A leucine on one of the target's strands lay at the heart of the site, forming a nonpolar patch with nearby valines amid lysines, an aspartate and other polar residues. The target was a DUF3889 domain-containing protein from Bacillales, and the binder was a nanobody of 118 residues.

Target sequence: MRAKAISIFSALLLSLSLTWTMPAAAEPPYAKWGRLAMQQTMQTYPQAKIVDYLHVGRKTKTPTTSEETFKLLLQEGNRVWALLVHIEFETKTEKVIAIRFEETR

Starting nanobody: EVQLVESGGGLVQAGGSLRLSCAASGFTVDDYFMGWYRQAPGKQRVVVASIRKEGGTNYPDSVKGRFTISRDNAKNTVYLQMNSLKPEDTAVYYCAKYDFSGEDWVHWGQGTQVTVSS

Modelled complex:
């Protein structure tokens, strides 16, 4: 089993200056959905702690709805396990339609 | 290549202490959720200590107050300090790295035997 990693230890730093300045206060577009995912997870699994998380991505669910997916790593006592949190919402209004949990190993 | 090498196991009398080490290579230990697991004969492998990227730690009740996970980023090493050891702590202890962005999202070391005599 060989993971072919691209060589990372290049001694040469290539700096291409991009003059475009982003607003310092802007958060990633998925941040509100991540907070919602964490809140709903803590309500649903009150004995667990969220010990890590990953934004999996957003996809178009229907012509008018989108789905954000987060993967959370939970610890409850002597168990560590993963949870997918799917949030479907109206794309234009951002009104939440459904939140679905999928436990994974 | 990710590599985890445990050491520090051995035979100790009940009430004694041991410190386990997990030397890591191929990644930086403070970039990942890391844990110590143990597996007693005939039992499932279970987590006994964990440390989050930001440094917060978790322990099950069976070892809380007796076990302490820590890390030394300069040595790229994760430790398990085990105090007040009991015969029921006898197990093979494994270091674990979690990287759930990939398909193989848990990486294990080879394990180190801890035997606590009564």
């Amino acid at each position: 089993m060989r993971a072919k990693a691209i060589s990372i230890f290049s001694a040469l730093l290539l700096s291409l200056s991009l003059t475009w300045t982003m607003p310092a206060a802007a958060e990633p577009p998925y941040a509100k959905w991540g907070r919602l995912a964490m809140q709903q997870t803590m309500q649903t699994y009150p004995q667990a702690k969220i010990v890590d998380y990953l934004h999996v991505g957003r996809k178009t669910k229907t012509p008018t709805t989108s789905e954000e997916t987060f993967k959370l790593l939970l610890q409850e006592g002597n168990r560590v396990w993963a949870l997918l949190v799917h949030i479907e919402f109206e794309t234009k209004t951002e009104k939440v339609i459904a939140i679905r949990f999928e436990e994974t190993r | 290549e990710v590599q985890l090498v445990e050491s520090g196991g051995g035979l100790v009398q009940a009430g004694g202490s041991l410190r386990l080490s997990c030397a890591a290579s191929g990644f930086t230990v403070d970039d990942y959720f890391m844990g110590w697991y143990r597996q007693a004969p005939g039992k499932q492998r279970v987590v006994v200590a964990s440390i989050r990227k930001e440094g917060g730690t978790n322990y099950p009740d069976s070892v809380k107050g007796r076990f302490t996970i820590s890390r030394d980023n300069a040595k790229n090493t994760v430790y398990l300090q085990m105090n007040s050891l009991k015969p029921e702590d006898t197990a093979v202890y494994y270091c674990a790295k979690y990287d759930f962005s990939g398909e193989d999202w848990v990486h294990w070391g080879q394990g180190t035997q801890v035997t606590v005599s009564s």

All structures here were predicted, and every judgment of binding was computed from them rather than measured. Residues are numbered sequentially along each chain, not by an antibody scheme.

That leucine, the target's L73, was covered by the binder's F33 from CDR1 and Y98, F100 and W105 from CDR3. CDR2 supplied polar contacts, while the framework lay against the target's loop at N78. Each step was made on the best design so far.

The first step was F33V, at a CDR1 ring that rested on the target's V51, L73 and V80. With this substitution, the predicted complex was about as tight as before. Valine kept the target's L73 and touched D52 in place of V51 and V80, while the binder's V47 reached the target's Q75. A smaller nonpolar residue seemed tolerable, but F33 stayed.

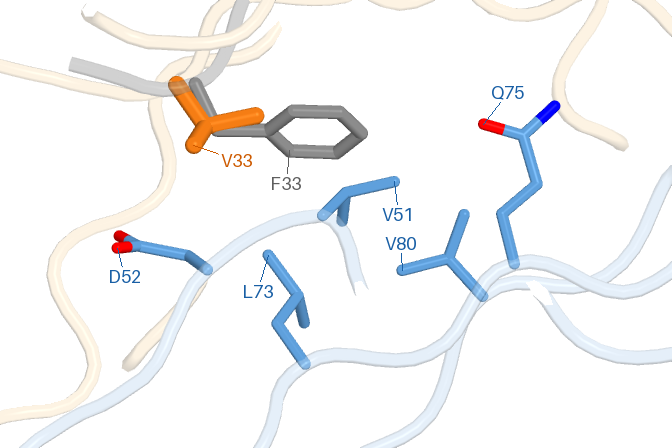
F33V is shown with the old side chain gray, the new one orange, and target residues V51, D52, L73, Q75 and V80 blue. Here and below, any dashes link polar atoms that lie close in one sampled model; the text goes by what most predictions agree on, which may be fewer bonds.

In CDR2, K53Y replaced a lysine that formed a salt bridge with the target's D52. Modelled binding showed a loss relative to the starting design. The variant could not be placed reliably, but a neutral tyrosine cannot supply that charge pairing, which probably explained the cost.

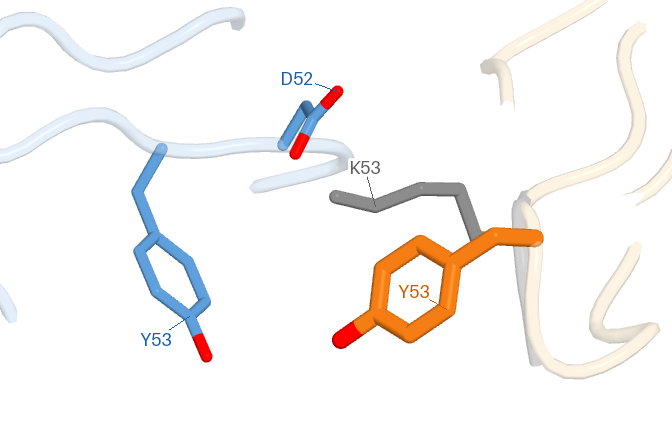
K53Y is laid onto the earlier design's pose, beside target residues D52 and Y53.

F33H put a histidine where phenylalanine met the target's V51, L73 and V80. It yielded a binder expected to grip less firmly than the start. No dependable pose emerged, though the contrast with valine suggested that nonpolar character mattered more here than having a ring.

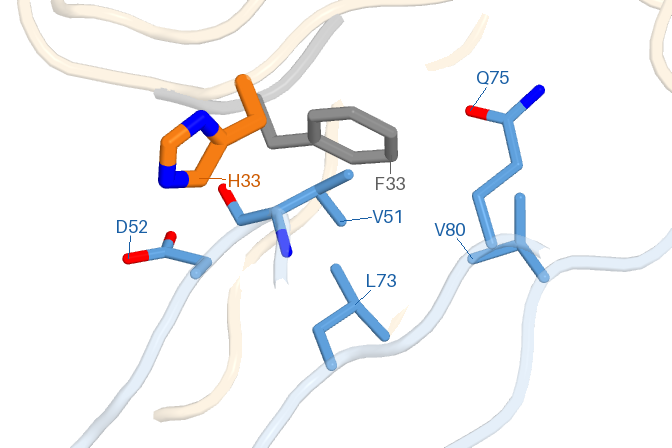
F33H is overlaid on the earlier pose, near target residues V51, L73 and V80.

F100L changed a CDR3 residue that nestled among the target's D52, Y53, L54, K71 and L73, with a backbone hydrogen bond to K71. The substitution produced a large gain in predicted binding and was carried forward. Leucine kept the same partners and the hydrogen bond, so the contacts alone did not explain the gain. Its branched side chain may have fitted the space better than a broad, rigid ring.

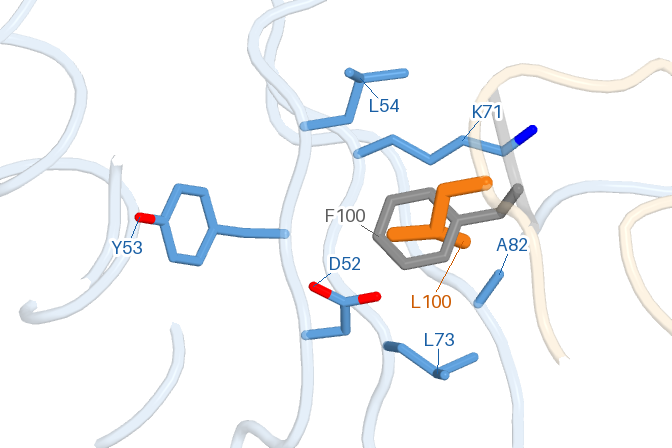
F100L is shown among target residues D52, Y53, L54, K71 and L73, with the old binder laid onto the new pose.

The next step paired F33M, over the target's V51, L73 and V80, with K53R, at the salt bridge to the target's D52. The computed verdict was a poorer binder than the F100L design. Arginine preserved the bridge, while methionine held V51 and L73 but lost V80. The binder's W105 picked up V80, and its G102 gained a backbone hydrogen bond to the target's K71, apparently without compensating. Either substitution could have been responsible.

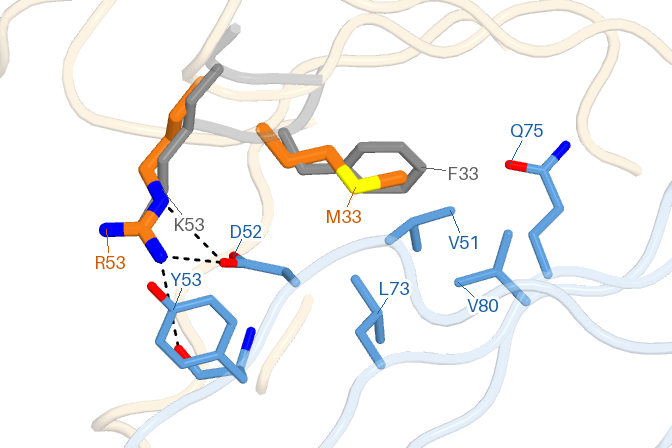
F33M and K53R appear with target residues V51, D52, L73 and V80.

F33W enlarged the ring on the nonpolar patch, and S101F replaced a CDR3 serine that only grazed the target's L54. When both were introduced, the modelled complex was far weaker than with the best design so far. Its geometry was uncertain. The added bulk may have crowded the interface, though neither change was tested alone.

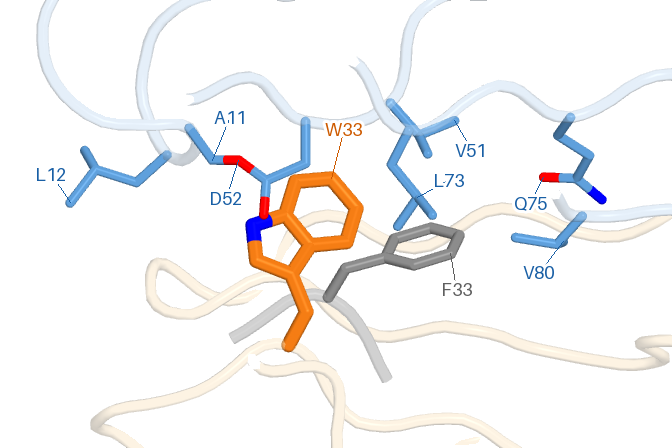
F33W is drawn with target residues including V51, L73 and V80.

L100D placed a carboxylate where the binder's leucine lay among the target's D52, Y53, L54, K71 and L73. Predicted binding fell far below that of the best design so far, and no trustworthy pose was found. Burying a charge is costly, and doing so beside the target's acidic D52 probably added repulsion.

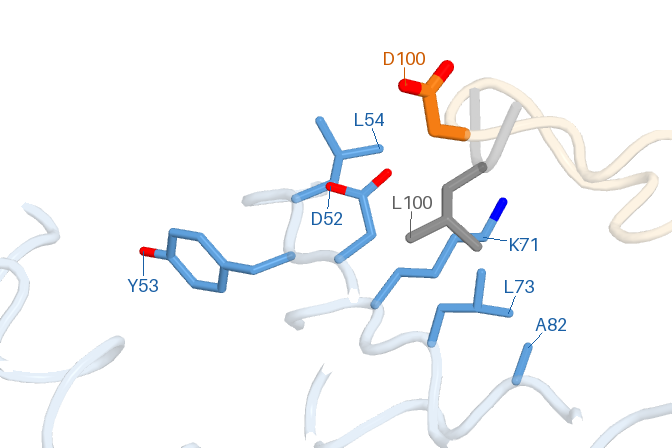
L100D is shown with target residues D52, Y53, L54, K71 and L73.

F33Y added a hydroxyl to the ring on the nonpolar patch, while S50D replaced a CDR2 serine hydrogen-bonded to the target's Q75. Together they yielded a binder predicted to hold far less firmly than the best design so far. Its contacts could not be assigned. Both changes plausibly made the binding face harder to strip of water, but their effects were not separated.

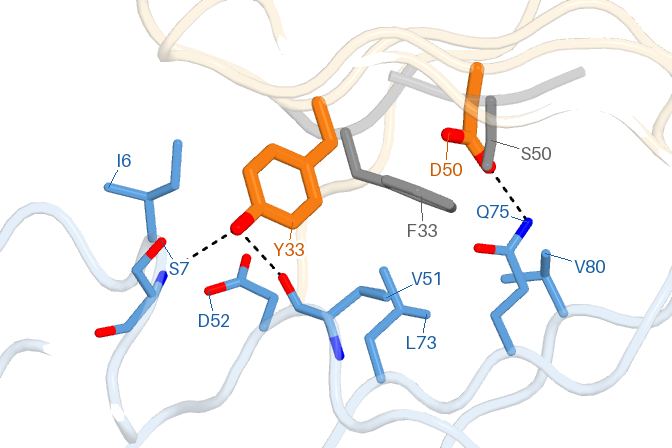
F33Y and S50D appear with target residues including V51, L73, Q75 and V80.

N58T altered a CDR2 asparagine that, in the F100L design, hydrogen-bonded to the target's K49 and leaned on Q75. It produced essentially no net change in computed binding, and N58 was retained. Threonine kept the Q75 contact without the hydrogen bond, and the binder's R52 now sat near the like-charged K49 of the target. The bond therefore seemed to contribute little.

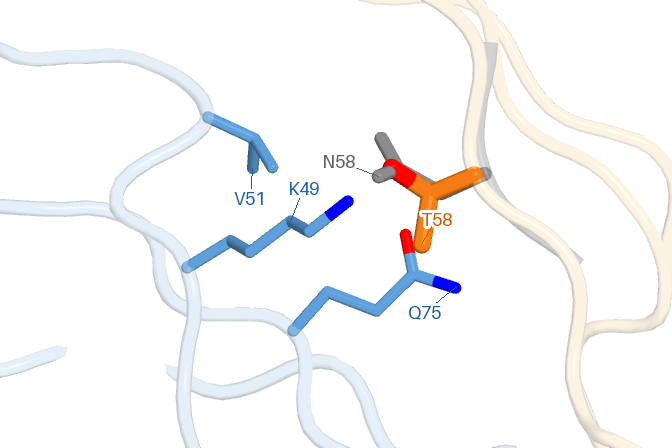
N58T is drawn beside target residues K49, V51 and Q75.

L100T shortened the binder's side chain lying against the target's D52, Y53, L54, K71 and L73. The predicted verdict was a severely impaired binder, with no well-defined placement. Threonine is uncharged, so charge was probably not the only hazard at this position: a short, partly polar residue may have left the space poorly filled.

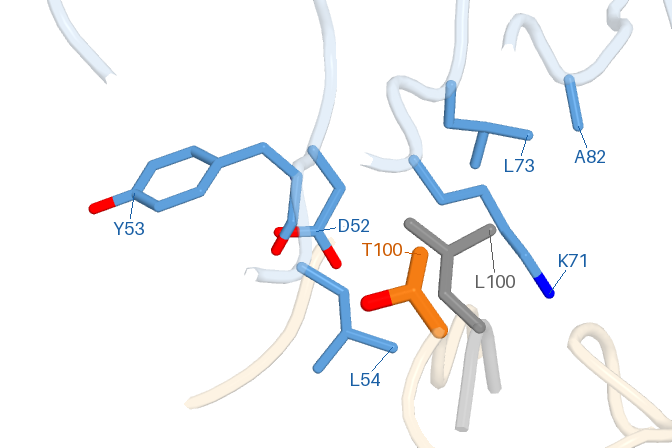
L100T is shown among target residues D52, Y53, L54, K71 and L73.

F33Q exchanged the ring on the target's V51, L73 and V80 for a flexible amide. With glutamine there, the computed complex was much weaker than with the best design so far. Although the pose was unresolved, the result agreed with histidine's in suggesting that this patch offered little to side chains needing hydrogen-bond partners.

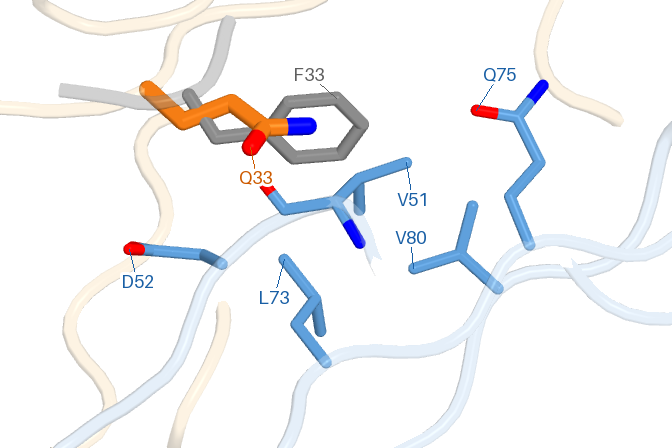
F33Q appears with target residues V51, L73, Q75 and V80.

F33W, again over the nonpolar patch, was next combined with G102R, at a CDR3 glycine that brushed the target's K71. Modelled binding showed a large loss against the best design so far, and no reliable arrangement emerged. Tryptophan may have been too large, or arginine may have been repelled by K71. Both tryptophan variants had fared badly, which cast suspicion on that residue without isolating it.

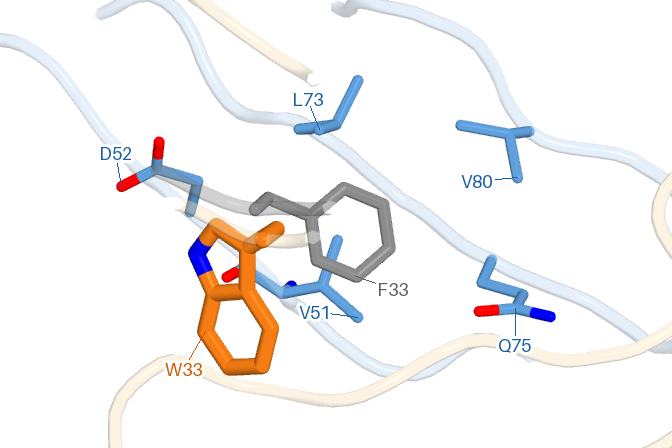
F33W is shown near target residues V51, D52, L73, Q75 and V80.

In CDR2, R52N replaced an arginine that lay against the target's V51. It gave a binder expected to grip less firmly than the best design so far. Asparagine made no consistent contact with the target. The long hydrocarbon stem of arginine can serve as a packing surface, and the shorter residue probably could not reach.

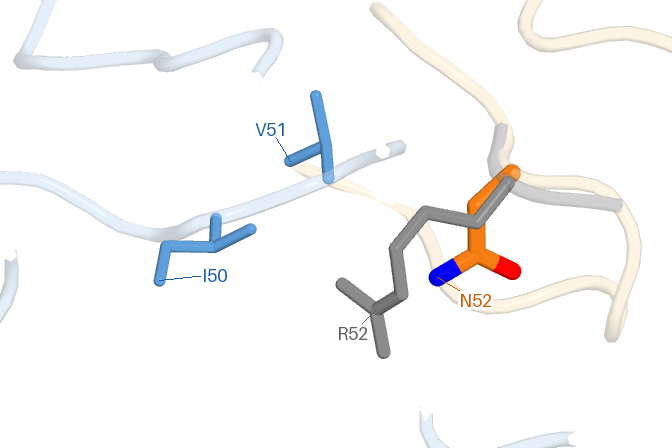
R52N is drawn with target residues I50 and V51.

N58Y, at the contact with the target's K49 and Q75, came with Y98F, at a CDR3 ring on the target's L73 and V80. The pair produced a loss in predicted binding. F98 kept its partners, and Y58 gave up K49 but touched the target's Q75 and G77 and hydrogen-bonded to N78. The binder's L100 and W105 also gained contacts. Its V47, however, lost both the backbone hydrogen bond with the target's N78 and its packing against R79 and V80. Loosening the framework's hold may have outweighed the additions.

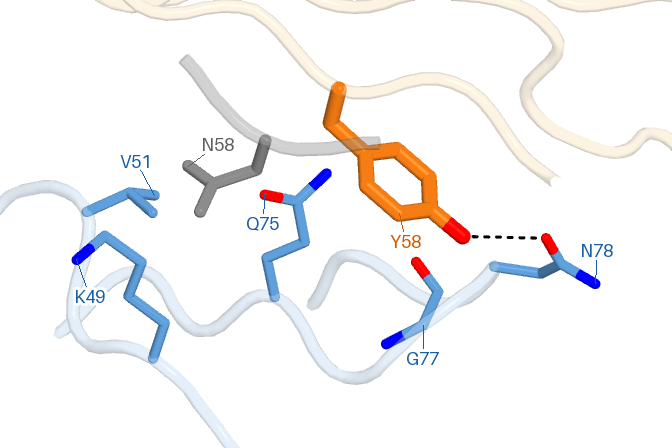
N58Y appears with target residues K49, Q75, G77 and N78.

G102E added an acidic side chain at the glycine that skimmed the target's K71. The computed verdict was an improved binder, and the substitution joined F100L in the best design so far. Glutamate still made only marginal contact with K71, so no new bond accounted for the gain. Longer-range attraction to the lysine or a less flexible CDR3 might have helped.

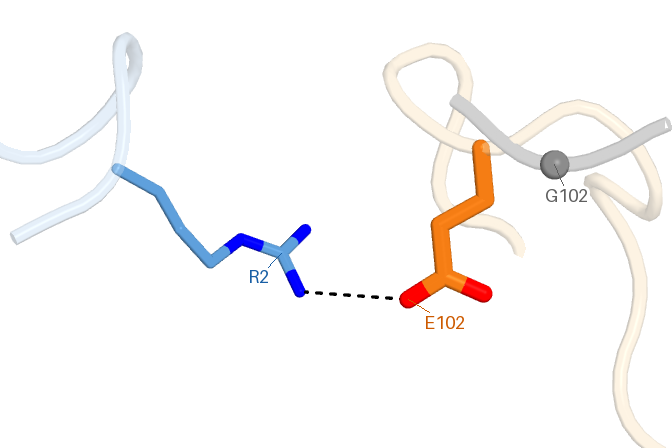
G102E is shown with target residue R2.

E54D shortened a CDR2 residue with no lasting target contact, and W105L replaced a CDR3 tryptophan then resting on the target's L73, W81 and A82. When both were introduced, the predicted complex was tighter, and both were kept. D54 still had no stable partner, and L105 only grazed the target's K71, L73 and A82. These contacts did not explain the improvement. Less bulk may have let CDR3 settle, but neither substitution could be credited alone.

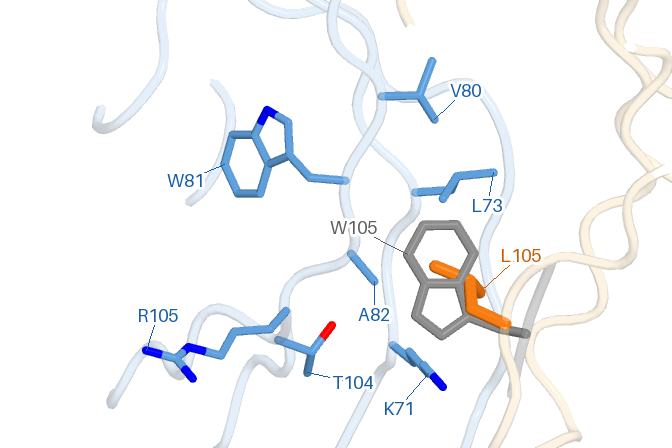
W105L is drawn with target residues including K71, L73, W81 and A82.

L100H brought a polar ring to the position surrounded by the target's D52, Y53, L54, K71 and L73. Computed binding dropped far below that of the best design so far. Histidine kept most contacts and added hydrogen bonds to the target's backbone at Y53 and L54, but it lost L73, and the binder's N58 lost its bond to the target's K49. The new polar bonds apparently could not replace leucine's nonpolar fit.

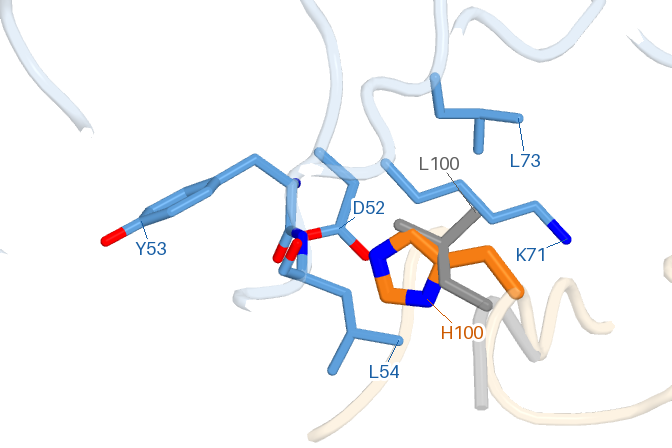
L100H appears among target residues D52, Y53, L54, K71 and L73.

N58T was tried again on the updated design, where the asparagine hydrogen-bonded to the target's K49. It yielded a binder predicted to grip about as firmly, so N58 stayed. Threonine traded that bond for contact with the target's Q75, again suggesting that either small residue would serve.

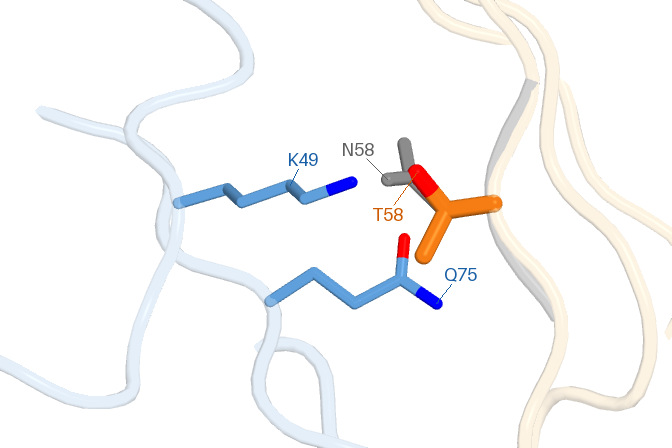
N58T is shown beside target residues K49 and Q75, with the old binder laid onto the new pose.

The best design overall carried E54D, F100L, G102E and W105L. It ranked far above the start in predicted binding, and its interface was modelled with confidence.

Final nanobody: EVQLVESGGGLVQAGGSLRLSCAASGFTVDDYFMGWYRQAPGKQRVVVASIRKDGGTNYPDSVKGRFTISRDNAKNTVYLQMNSLKPEDTAVYYCAKYDLSEEDLVHWGQGTQVTVSS

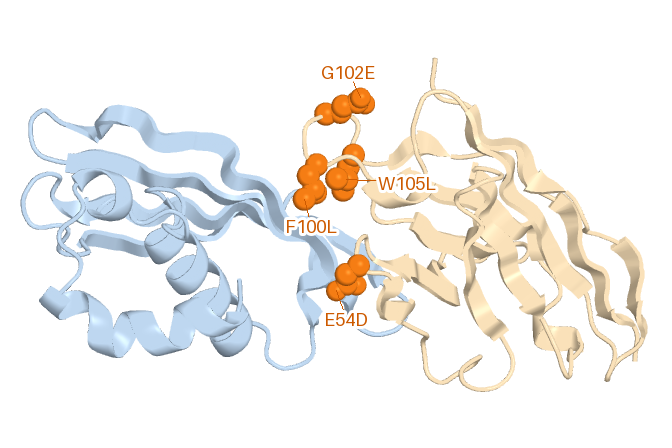
The whole final complex is shown with the target pale blue, the binder pale orange, and side chains that differ from the start as orange spheres.

The predictions favored a binder that covered the target's L73 and its neighbors with nonpolar side chains of suitable size. Binder position 100 gave the clearest signal, with leucine far ahead of phenylalanine, aspartate, threonine and histidine. Position 33 suited phenylalanine and, in the starting design, accepted valine, while Y98 covered the same patch.

Around that core, the favored designs kept the binder's K53 paired with the target's D52, its R52 against the target's V51, and its S50 bonded to the target's Q75. They also preserved the backbone bond from framework V47 to the target's N78. Binder position 58 took asparagine or threonine, position 102 did better with glutamate than glycine, and L105 was favored in combination with D54.

The predictions argued against polar residues at binder positions 33 and 100, a short replacement for R52, and loss of the positive charge at 53. More tentatively, since the evidence came from paired substitutions, they discouraged extra bulk around the core and new contacts gained at the expense of the framework's hold on the target's loop.